Fitting a nanobody to the strands of a DUF4625 protein

A surface rich in serine, threonine and asparagine poses an awkward chemical problem: water already satisfies its polar groups, so a binder must replace the hydrogen bonds it displaces while making use of scattered hydrophobic patches. This site, a set of strands and flanking loops on a DUF4625 domain-containing protein from Pontibacter, was such a surface. All structures and binding outcomes here were computed by a model, and none was measured.

Target sequence: MKIKAMLASMVAVCMLTACEDLFEDGSMQPDGSNPSLTVNNPSNNQAVTATSGLRVNVTAVDKDKFNEINFVLTSQNSDKAVVSFKKLSDKNVVVVDTTLNMTGVAPGAYTLKISATDKRTNLSEQNVLVNVK

Starting nanobody: EVQLQASGGGFVQPGGSLRLSCAASGSTLSVYAIGWFRQAPGKEREFVSAIRLSGDGDSYYADSVKGRFTISRDNSKNTVYLQMNSLRAEDTATYYCAPLYNSKSNSYYNYWGQGTQVTVSS

Predicted complex (target, then binder):
């Protein structure tokens, strides 16, 4: 019953030790191969209603497989999320095309933050302004 | 800011070929990849292909075009190409090229330009 779990642990430890030329400072810094994003929808300053929802159409590509694409809507006067949505993926191309539920979202100015994280902890973010009527 | 101009569309028979060009001007410092997207009348814009501008130039394809389309770049001309072979009627669309970014900065890059029309019909 002694086990191969120890071998997996040793591999994980080797992955965490600094290799000289792969890591700029030995911290959690990205390796320079960040996800690339474009936001097809919404348009900046797009007007929506809570009843219509918020369509999001985003394309992300990366040579490293993705972990997640995260969507967070916040009022411009607060850092409290009023809508959150996450798409998990382990592919090199991720397309998200869905409509976020906006039930209960008050009229006002909002920021949609779109974050893409790959399996190597690289991060890319974009923000889009949204007006809820 | 980067400006992208798509060209090379036209009318072609099924099974035919076209090569699209996406010429970049202005600053590409923050642009990590250039992608092709297409939109048929009455349909949503969809991803076609993308290529990284640095490194080995990793390429990405939608499943519907894998094996038929090839994306490439010529950095000396600041141009990305989409070679489209074995064209089908369902490839009929306006084709757009657009930048993909990896910045953490606030960025609103929904400019699509005019695109270039590809029509595949007998």
């Amino acid at each position: 019953m002694k086990i191969k779990a120890m071998l997996a642990s040793m591999v994980a430890v080797c992955m965490l030790t600094a290799c000289e030329d792969l890591f700029e400072d030995g911290s959690m810094q990205p390796d320079g191969s960040n996800p690339s994003l474009t936001v097809n929808n919404p348009s900046n300053n797009q007007a929506v209603t809570a009843t219509s929802g918020l369509r999001v159409n985003v394309t992300a590509v990366d040579k490293d497989k993705f972990n997640e694409i995260n969507f967070v809507l916040t009022s411009q006067n607060s850092d409290k999320a009023v809508v959150s949505f996450k798409k998990l993926s382990d592919k090199n191309v991720v397309v998200v095309d869905t409509t976020l539920n906006m039930t209960g979202v008050a009229p006002g100015a909002y920021t949609l933050k779109i974050s893409a994280t790959d399996k190597r902890t690289n991060l890319s973010e974009q923000n889009v302004l949204v007006n809820v009527k | 800011e980067v400006q992208l101009q798509a060209s090379g569309g036209g009318f072609v028979q099924p099974g035919g070929s076209l090569r699209l060009s996406c010429a970049a001007s202005g600053s590409t410092l923050s642009v990590y990849a250039i992608g092709w997207f297409r939109q048929a009348p009455g349909k949503e814009r969809e991803f076609v292909s993308a290529i990284r501008l640095s490194g080995d130039g990793d390429s990405y394809y939608a499943d519907s075009v894998k094996g038929r389309f090839t994306i490439s770049r010529d950095n000396s001309k600041n141009t990305v190409y989409l070679q489209m072979n074995s064209l089908r009627a369902e490839d009929t669309a306006t084709y757009y090229c657009a930048p993909l970014y990896n910045s953490k900065s606030n960025s609103y890059y929904n400019y699509w330009g005019q695109g270039t029309q590809v029509t595949v019909s007998s």

Numbering is sequential along each chain and follows no antibody scheme. Target residues are labelled as such, and all others belong to the nanobody. Each variant was built on and compared with the reference, meaning the best design up to that point.

In the starting design, framework residues Phe37, Phe47 and Tyr60 covered a patch around target Thr59 and Val61, and Glu44 formed a salt bridge with target Arg55. The CDR3 backbone hydrogen-bonded to target Leu37, Thr38 and Glu125.

1. With p.Asp58Thr in CDR2 and p.Leu100Val and p.Tyr101Phe in CDR3, the nanobody was less likely to bind, by the model. Asp58 had only grazed target Lys63, but Leu100 had rested on target Ser36, Leu37, Thr38 and Val61, and Tyr101 had paired backbones with target Leu37. The variant could not be placed reliably, so its contacts were unknown. A shorter, beta-branched valine may have covered that patch poorly, though no swap was isolated.

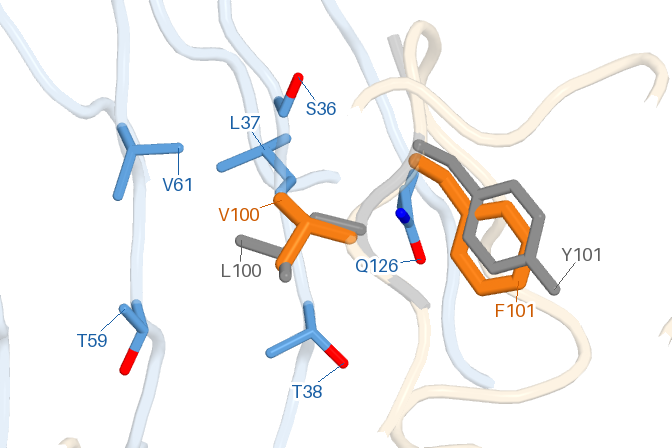
Swaps p.Leu100Val and p.Tyr101Phe laid onto the earlier pose, with old side chains gray, new ones orange, and target residues including Ser36, Leu37, Thr38 and Val61 blue. These views use one predicted model apiece and draw its polar contacts as dashes; the description keeps to bonds found in a majority of the models.

2. The single CDR2 swap p.Ser54Arg made predicted binding far more likely, and this variant became the reference. Neither serine nor arginine held a steady target contact, so direct contacts did not explain the gain. The pose shifted, however: Tyr32 settled against target Ser36 and took over from Tyr60 in bonding to the backbone of target Lys63, while the Arg45 backbone bonded to target Asn57. The benefit may have come through this repositioning.

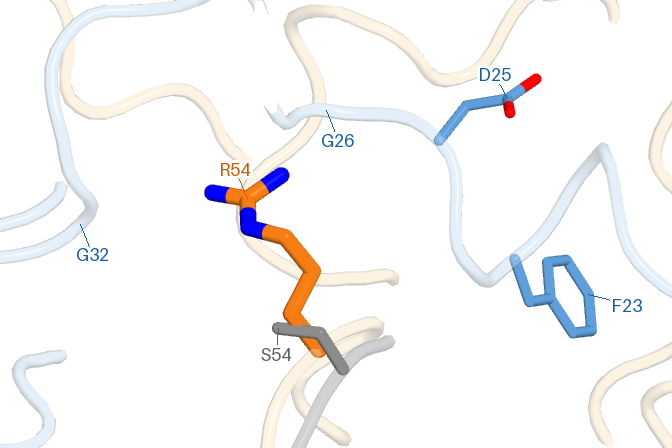
Swap p.Ser54Arg with target Phe23, Asp25, Gly26 and Gly32, the old binder laid onto the new pose.

3. Combining p.Leu29Tyr, p.Arg52His and p.Arg54Gly gave a variant that the model judged less likely to bind. In CDR1, Tyr29 leaned on target Pro30, where leucine had skimmed target Gln29. His52 kept the arginine's contact with target Lys63, and Gly54 just reached target Gly26. These contacts showed no obvious defect. Removing the recently favored Arg54 was a plausible cause, but the other swaps could have contributed.

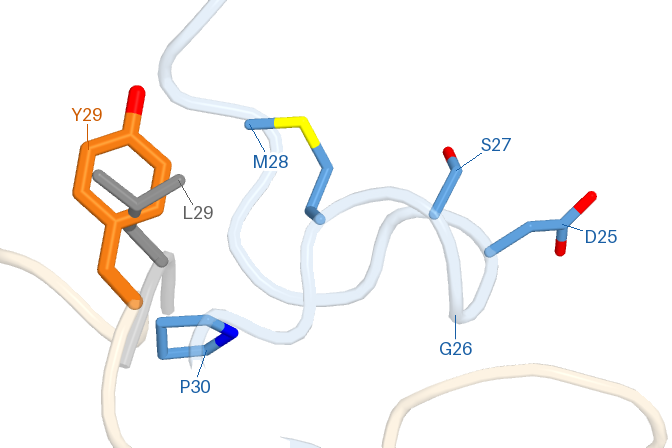
Swap p.Leu29Tyr with target Asp25, Gly26, Ser27, Met28 and Pro30.

4. After p.Tyr32Asn in CDR1, the modelled likelihood of binding was about the same, and the reference stood. Tyrosine had lain against target Ser36 and Val61 and bonded to the backbone of target Lys63. The smaller asparagine stayed against target Ser36 and hydrogen-bonded to it, a natural pairing for an amide. Meanwhile Ala50 picked up target Val61 and Tyr60 regained its bond to target Lys63, which may have compensated for the missing ring.

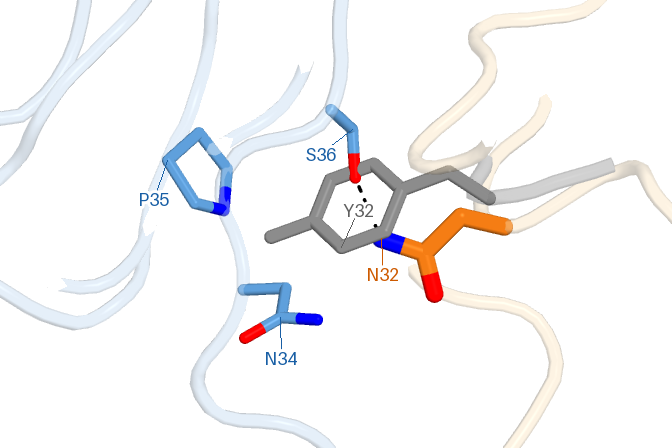
Swap p.Tyr32Asn with target Asn34, Pro35 and Ser36, the old binder laid onto the new pose.

5. A variant carrying p.Leu29Tyr, p.Tyr32Leu and p.Leu100Tyr was far less likely to bind, by the model, and yielded no dependable pose. Leucine at 32 could offer neither tyrosine's hydroxyl nor asparagine's amide for hydrogen bonding. At 100, a rigid ring may have fitted badly where leucine had lightly touched target Ser36, Thr38 and Val61. Both explanations were inferences, and a cost from Tyr29 could not be excluded.

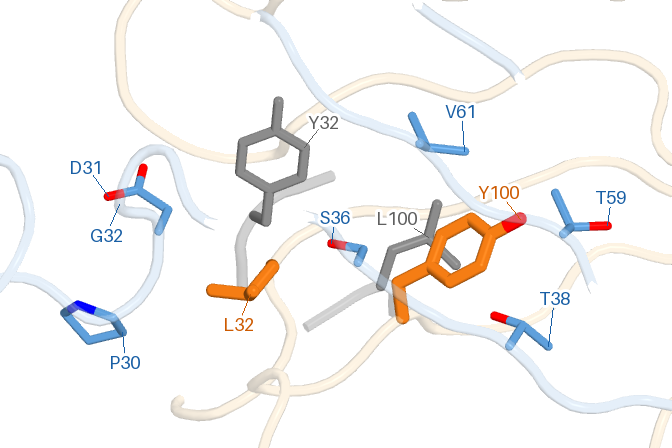
Swaps p.Tyr32Leu and p.Leu100Tyr with target residues including Asp31, Ser36, Thr38 and Val61.

6. Together, p.Leu53Thr, p.Asn106Ser and p.Tyr108Leu left the nanobody about as likely to bind in the model, and were not kept. Thr53 preserved leucine's contact with target Phe23 and added a backbone bond to target Glu24. Ser106 gave up a faint contact with target Gln126, and Leu108 sat on target Val39, whereas tyrosine had covered target Asn44 and Val128. Small gains and losses may have cancelled.

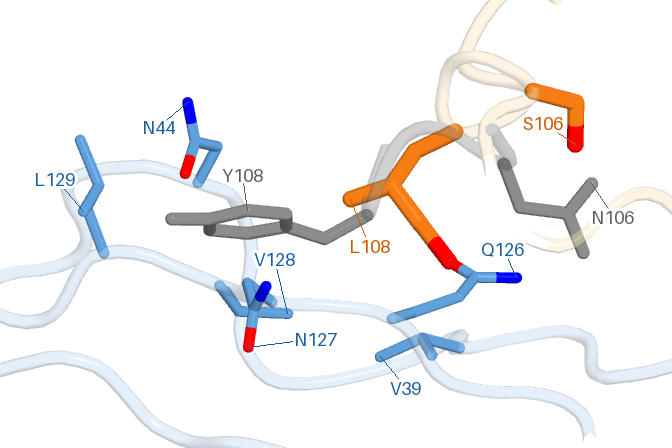
Swaps p.Tyr108Leu and p.Asn106Ser with target residues including Val39, Asn44, Gln126 and Val128.

7. The CDR3 swap p.Ser103His made no real difference to the predicted chance of binding, so the reference kept serine. Neither side chain engaged the target consistently, which suggested that the imidazole had little to gain or disturb in this pose.

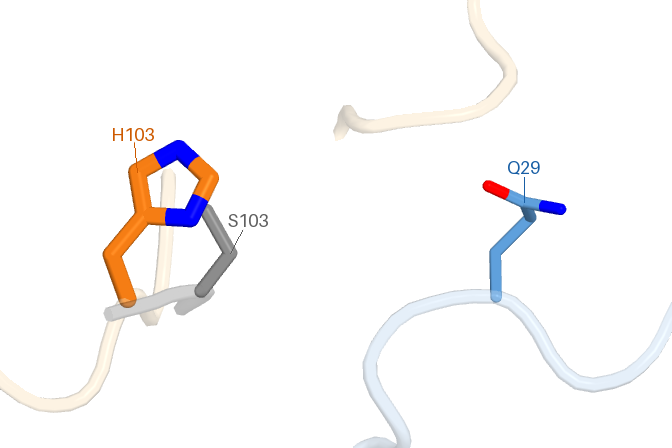
Swap p.Ser103His with target Gln29.

8. On its own, p.Arg52Thr in CDR2 made binding less likely, according to the model. Arginine had lain against target Lys63, and the shorter threonine found no lasting partner. Asp58 gained a salt bridge to that lysine and Trp112 met target Asn40, yet the variant still fell behind. In this background, the long side chain's packing seemed useful despite the like charges.

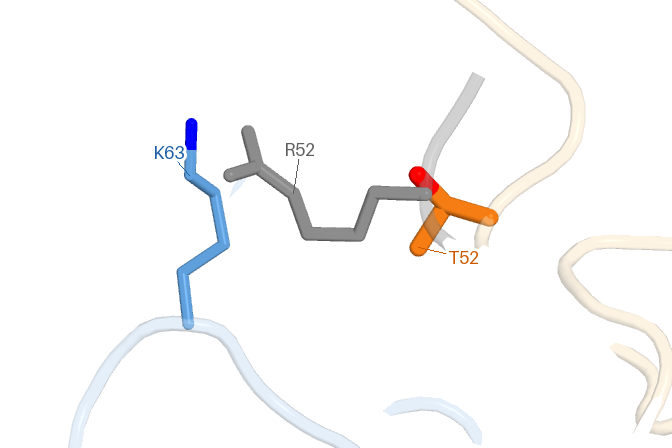
Swap p.Arg52Thr with target Lys63.

9. The model rated p.Leu29Gly, in CDR1, less likely to bind. A marginal contact with target Gln29 gave way to an equally marginal one with target Asp25, which explained little. Glycine may have loosened the loop by removing a hydrophobic side chain and freeing the backbone.

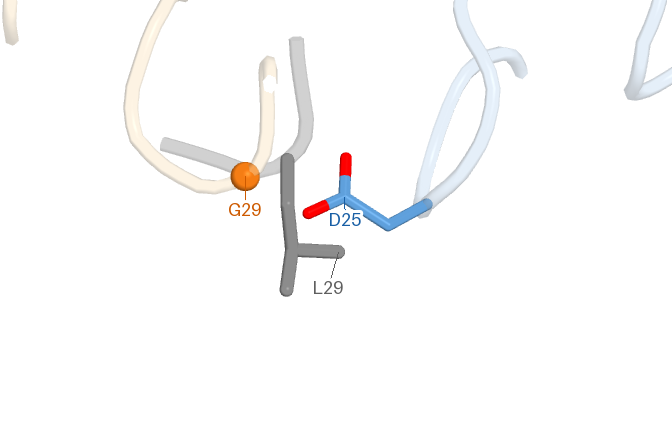
Swap p.Leu29Gly with target Asp25, the old binder laid onto the new pose.

10. Swapping in p.Tyr32His, p.Tyr101Met and p.Tyr108Asn lowered the computed likelihood of binding. His32 only brushed target Asp31, Gly32 and Ser36, without tyrosine's hydrogen bond. Met101 paired backbones with target Leu37 in place of a bond to target Ser36, and Asn108 kept just a trace of tyrosine's contact with target Asn44. Asn102 also lost its bond to the backbone of target Asn34. Poorer anchoring around target residues 34 to 36 was one possible cause.

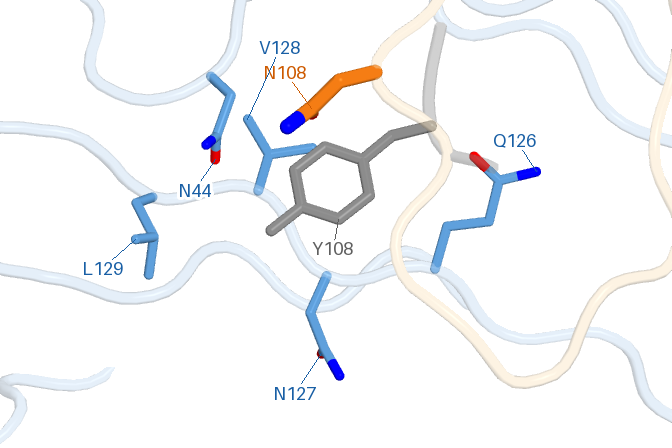
Swap p.Tyr108Asn with target Asn44 and Gln126 through Leu129.

11. With p.Leu100Met, p.Tyr101Trp and p.Tyr108Asn, all in CDR3, the variant was more likely to bind, by the model, and became the reference. Met100 settled onto target Thr59 and Val61, where leucine had made only glancing contacts nearby. Its flexible, unbranched chain probably suited their methyl groups. Trp101 traded a backbone bond to target Ser36 for backbone pairing with target Leu37, and Tyr60 bonded to target Lys63 again. Asn108 had no steady partner, so the set succeeded without tyrosine's packing there.

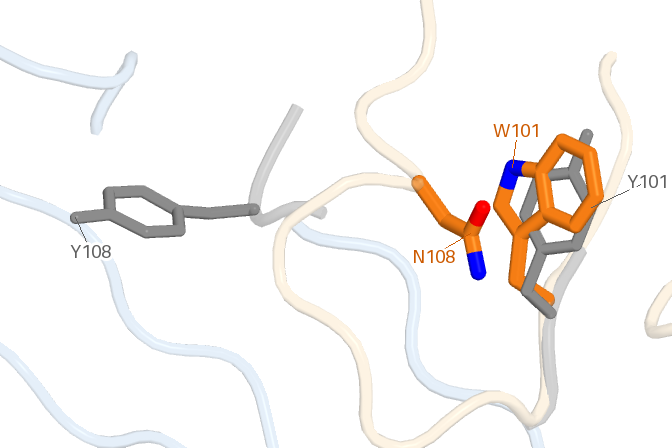
Swaps p.Tyr108Asn and p.Tyr101Trp, the old binder laid onto the new pose, with no target residue close enough to draw.

12. Adding p.Tyr32Asn, p.Arg52Thr and p.Ser103His made predicted binding more likely, and all were carried into the new reference. Asn32 exchanged tyrosine's contacts around target Val61 to Lys63 for hydrogen bonds to target Ser36 and the backbone of target Asn34. Thr52 gave up arginine's salt bridge with target Asp31 but also removed a positive charge beside target Lys63. His103 rested on target Glu125, which serine had hardly reached, and Asn102 gained bonds to the backbones of target Pro35 and Leu123. Singly, on the earlier reference, these swaps had been neutral or harmful, so their value apparently depended on each other or on the remodelled CDR3.

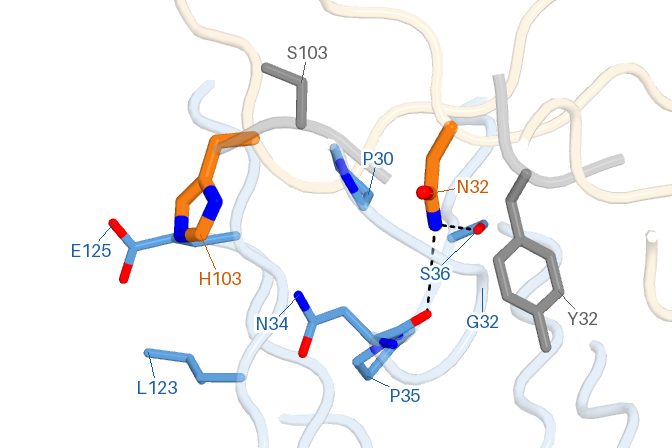
Swaps p.Tyr32Asn and p.Ser103His with target residues including Asn34, Pro35, Ser36, Leu123 and Glu125.

13. The set p.Arg54Gln, p.Asp58Leu and p.Tyr111Phe came out less likely to bind in the model. Gln54 lay on target Pro30, where arginine had met target Gln29. Leu58 still touched target Lys63 but offered no complementary charge. In CDR3, Phe111 stayed on target Thr38 but, lacking the hydroxyl, lost the bond to target Gln126. The pose shifted, and Asn32 and Asn102 lost their bonds to target Asn34 and Pro35, respectively. Lost polar interactions were a reasonable explanation, with no single swap to blame.

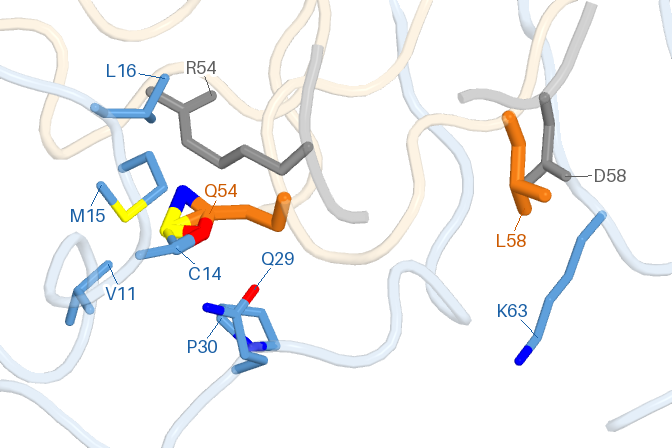
Swaps p.Arg54Gln and p.Asp58Leu with target residues including Gln29, Pro30 and Lys63.

14. For p.Asp58Ser, p.Asn108Val and p.Tyr111Ala, the model returned a lower likelihood of binding. Ser58 kept only a weak touch on target Lys63. Val108 replaced a hydrogen bond to target Asn44 with packing against that residue and target Val128, while Ala111 lost hold of target Thr38 and Gln126. The pose moved, and new backbone bonds from Ser105 to target Glu125 and Asn127 apparently did not offset the losses, which again included the bonds to target Asn34 and Pro35.

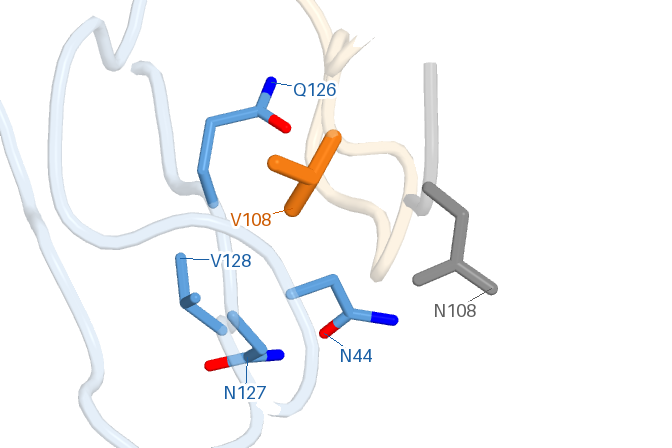
Swap p.Asn108Val with target Asn44, Gln126, Asn127 and Val128, the old binder laid onto the new pose.

15. The lone reversion p.Met100Leu left the nanobody far less likely to bind, by the model. Both residues covered target Ser36, Leu37 and Thr38, but here only methionine also spanned to target Thr59 and Val61. Asn32 and Asn102 lost bonds to the target backbone as well. This variant isolated position 100, and since both side chains are hydrophobic, reach and shape were the likely difference.

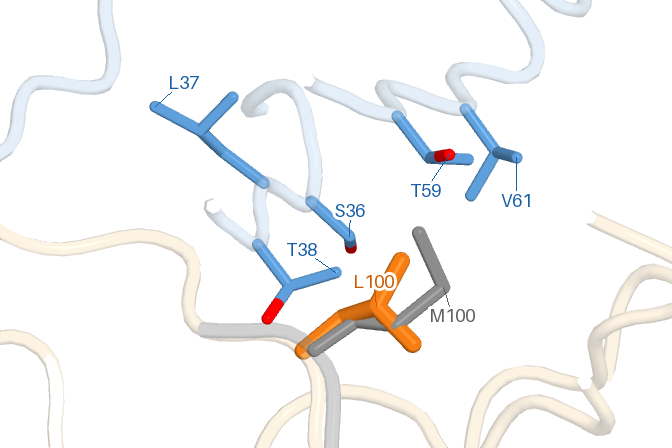
Swap p.Met100Leu with target Ser36, Leu37, Thr38, Thr59 and Val61.

16. Introducing p.Pro99Ile, p.Asn102Gln and p.Ser105Gly into CDR3 made modelled binding far less likely. Ile99 retained the backbone bond to target Thr38, and Gly105 still bonded to target Asn127 while adding target Glu125. Gln102, longer by a methylene, bonded to target Asn34 and Ser36 and abandoned asparagine's network with target Pro35, Leu123, Ser124 and Glu125. The pose shifted and Asn32 lost its hydrogen bonds. The broken network probably mattered, although removing proline and adding glycine could also have slackened the loop.

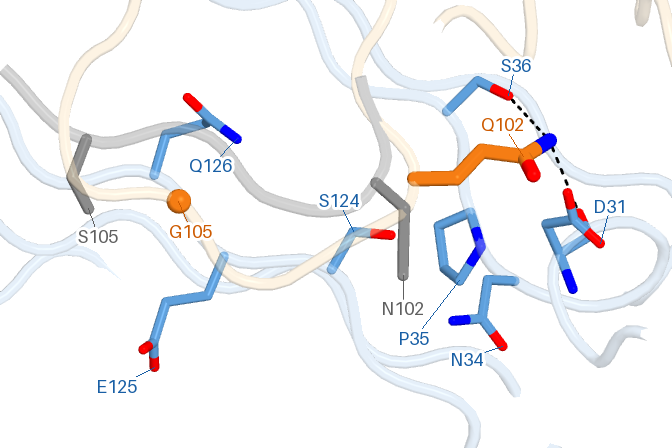
Swaps p.Asn102Gln and p.Ser105Gly with target residues including Asn34, Pro35, Ser36, Ser124 and Glu125.

The best design overall was variant 12, which was far more likely to bind than the start, by the model, and had a confidently predicted interface. It carried p.Tyr32Asn, p.Arg52Thr, p.Ser54Arg, p.Leu100Met, p.Tyr101Trp, p.Ser103His and p.Tyr108Asn.

Final nanobody: EVQLQASGGGFVQPGGSLRLSCAASGSTLSVNAIGWFRQAPGKEREFVSAITLRGDGDSYYADSVKGRFTISRDNSKNTVYLQMNSLRAEDTATYYCAPMWNHKSNSNYNYWGQGTQVTVSS

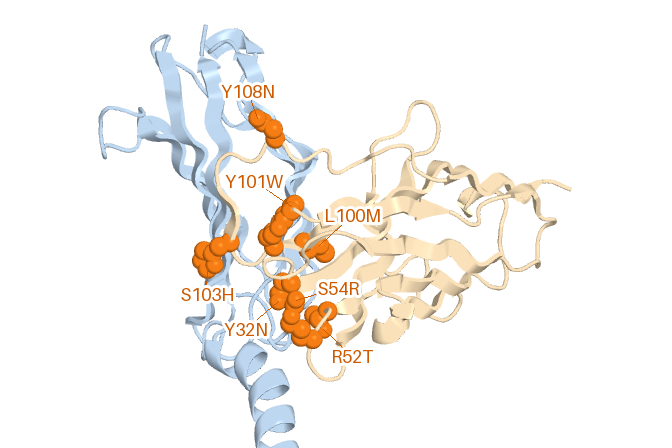
The whole final complex, with the target pale blue, the binder pale orange and side chains that differ from the start as orange spheres.

For this target, the predictions favored a hydrophobic center bordered by closely fitted hydrogen bonds. The clearest side-chain preference was for flexible Met100, spanning from target Ser36 to target Thr59 and Val61. The aromatic framework residues Phe37, Phe47, Tyr60 and Trp112 covered the same face, and Glu44 paired with target Arg55, though none of these was varied.

At the border, the favored design used short amides at 32 and 102 to bond to the target backbone, and CDR3 main-chain atoms to pair with target Leu37, Glu125 and Asn127. Arg54 brought a large predicted gain for reasons the contacts left unclear. Asp58 beside target Lys63, and Tyr111 between target Thr38 and Gln126, looked worth keeping, on the evidence of combined swaps only.

The predictions argued against leucine at 100 in the final setting, glycine at 29, and combinations that put valine or tyrosine at 100, removed Arg54 or disturbed the Asn102 network. They favored Thr52 only alongside Asn32, His103 and the remodelled CDR3, so that swap should not be borrowed alone.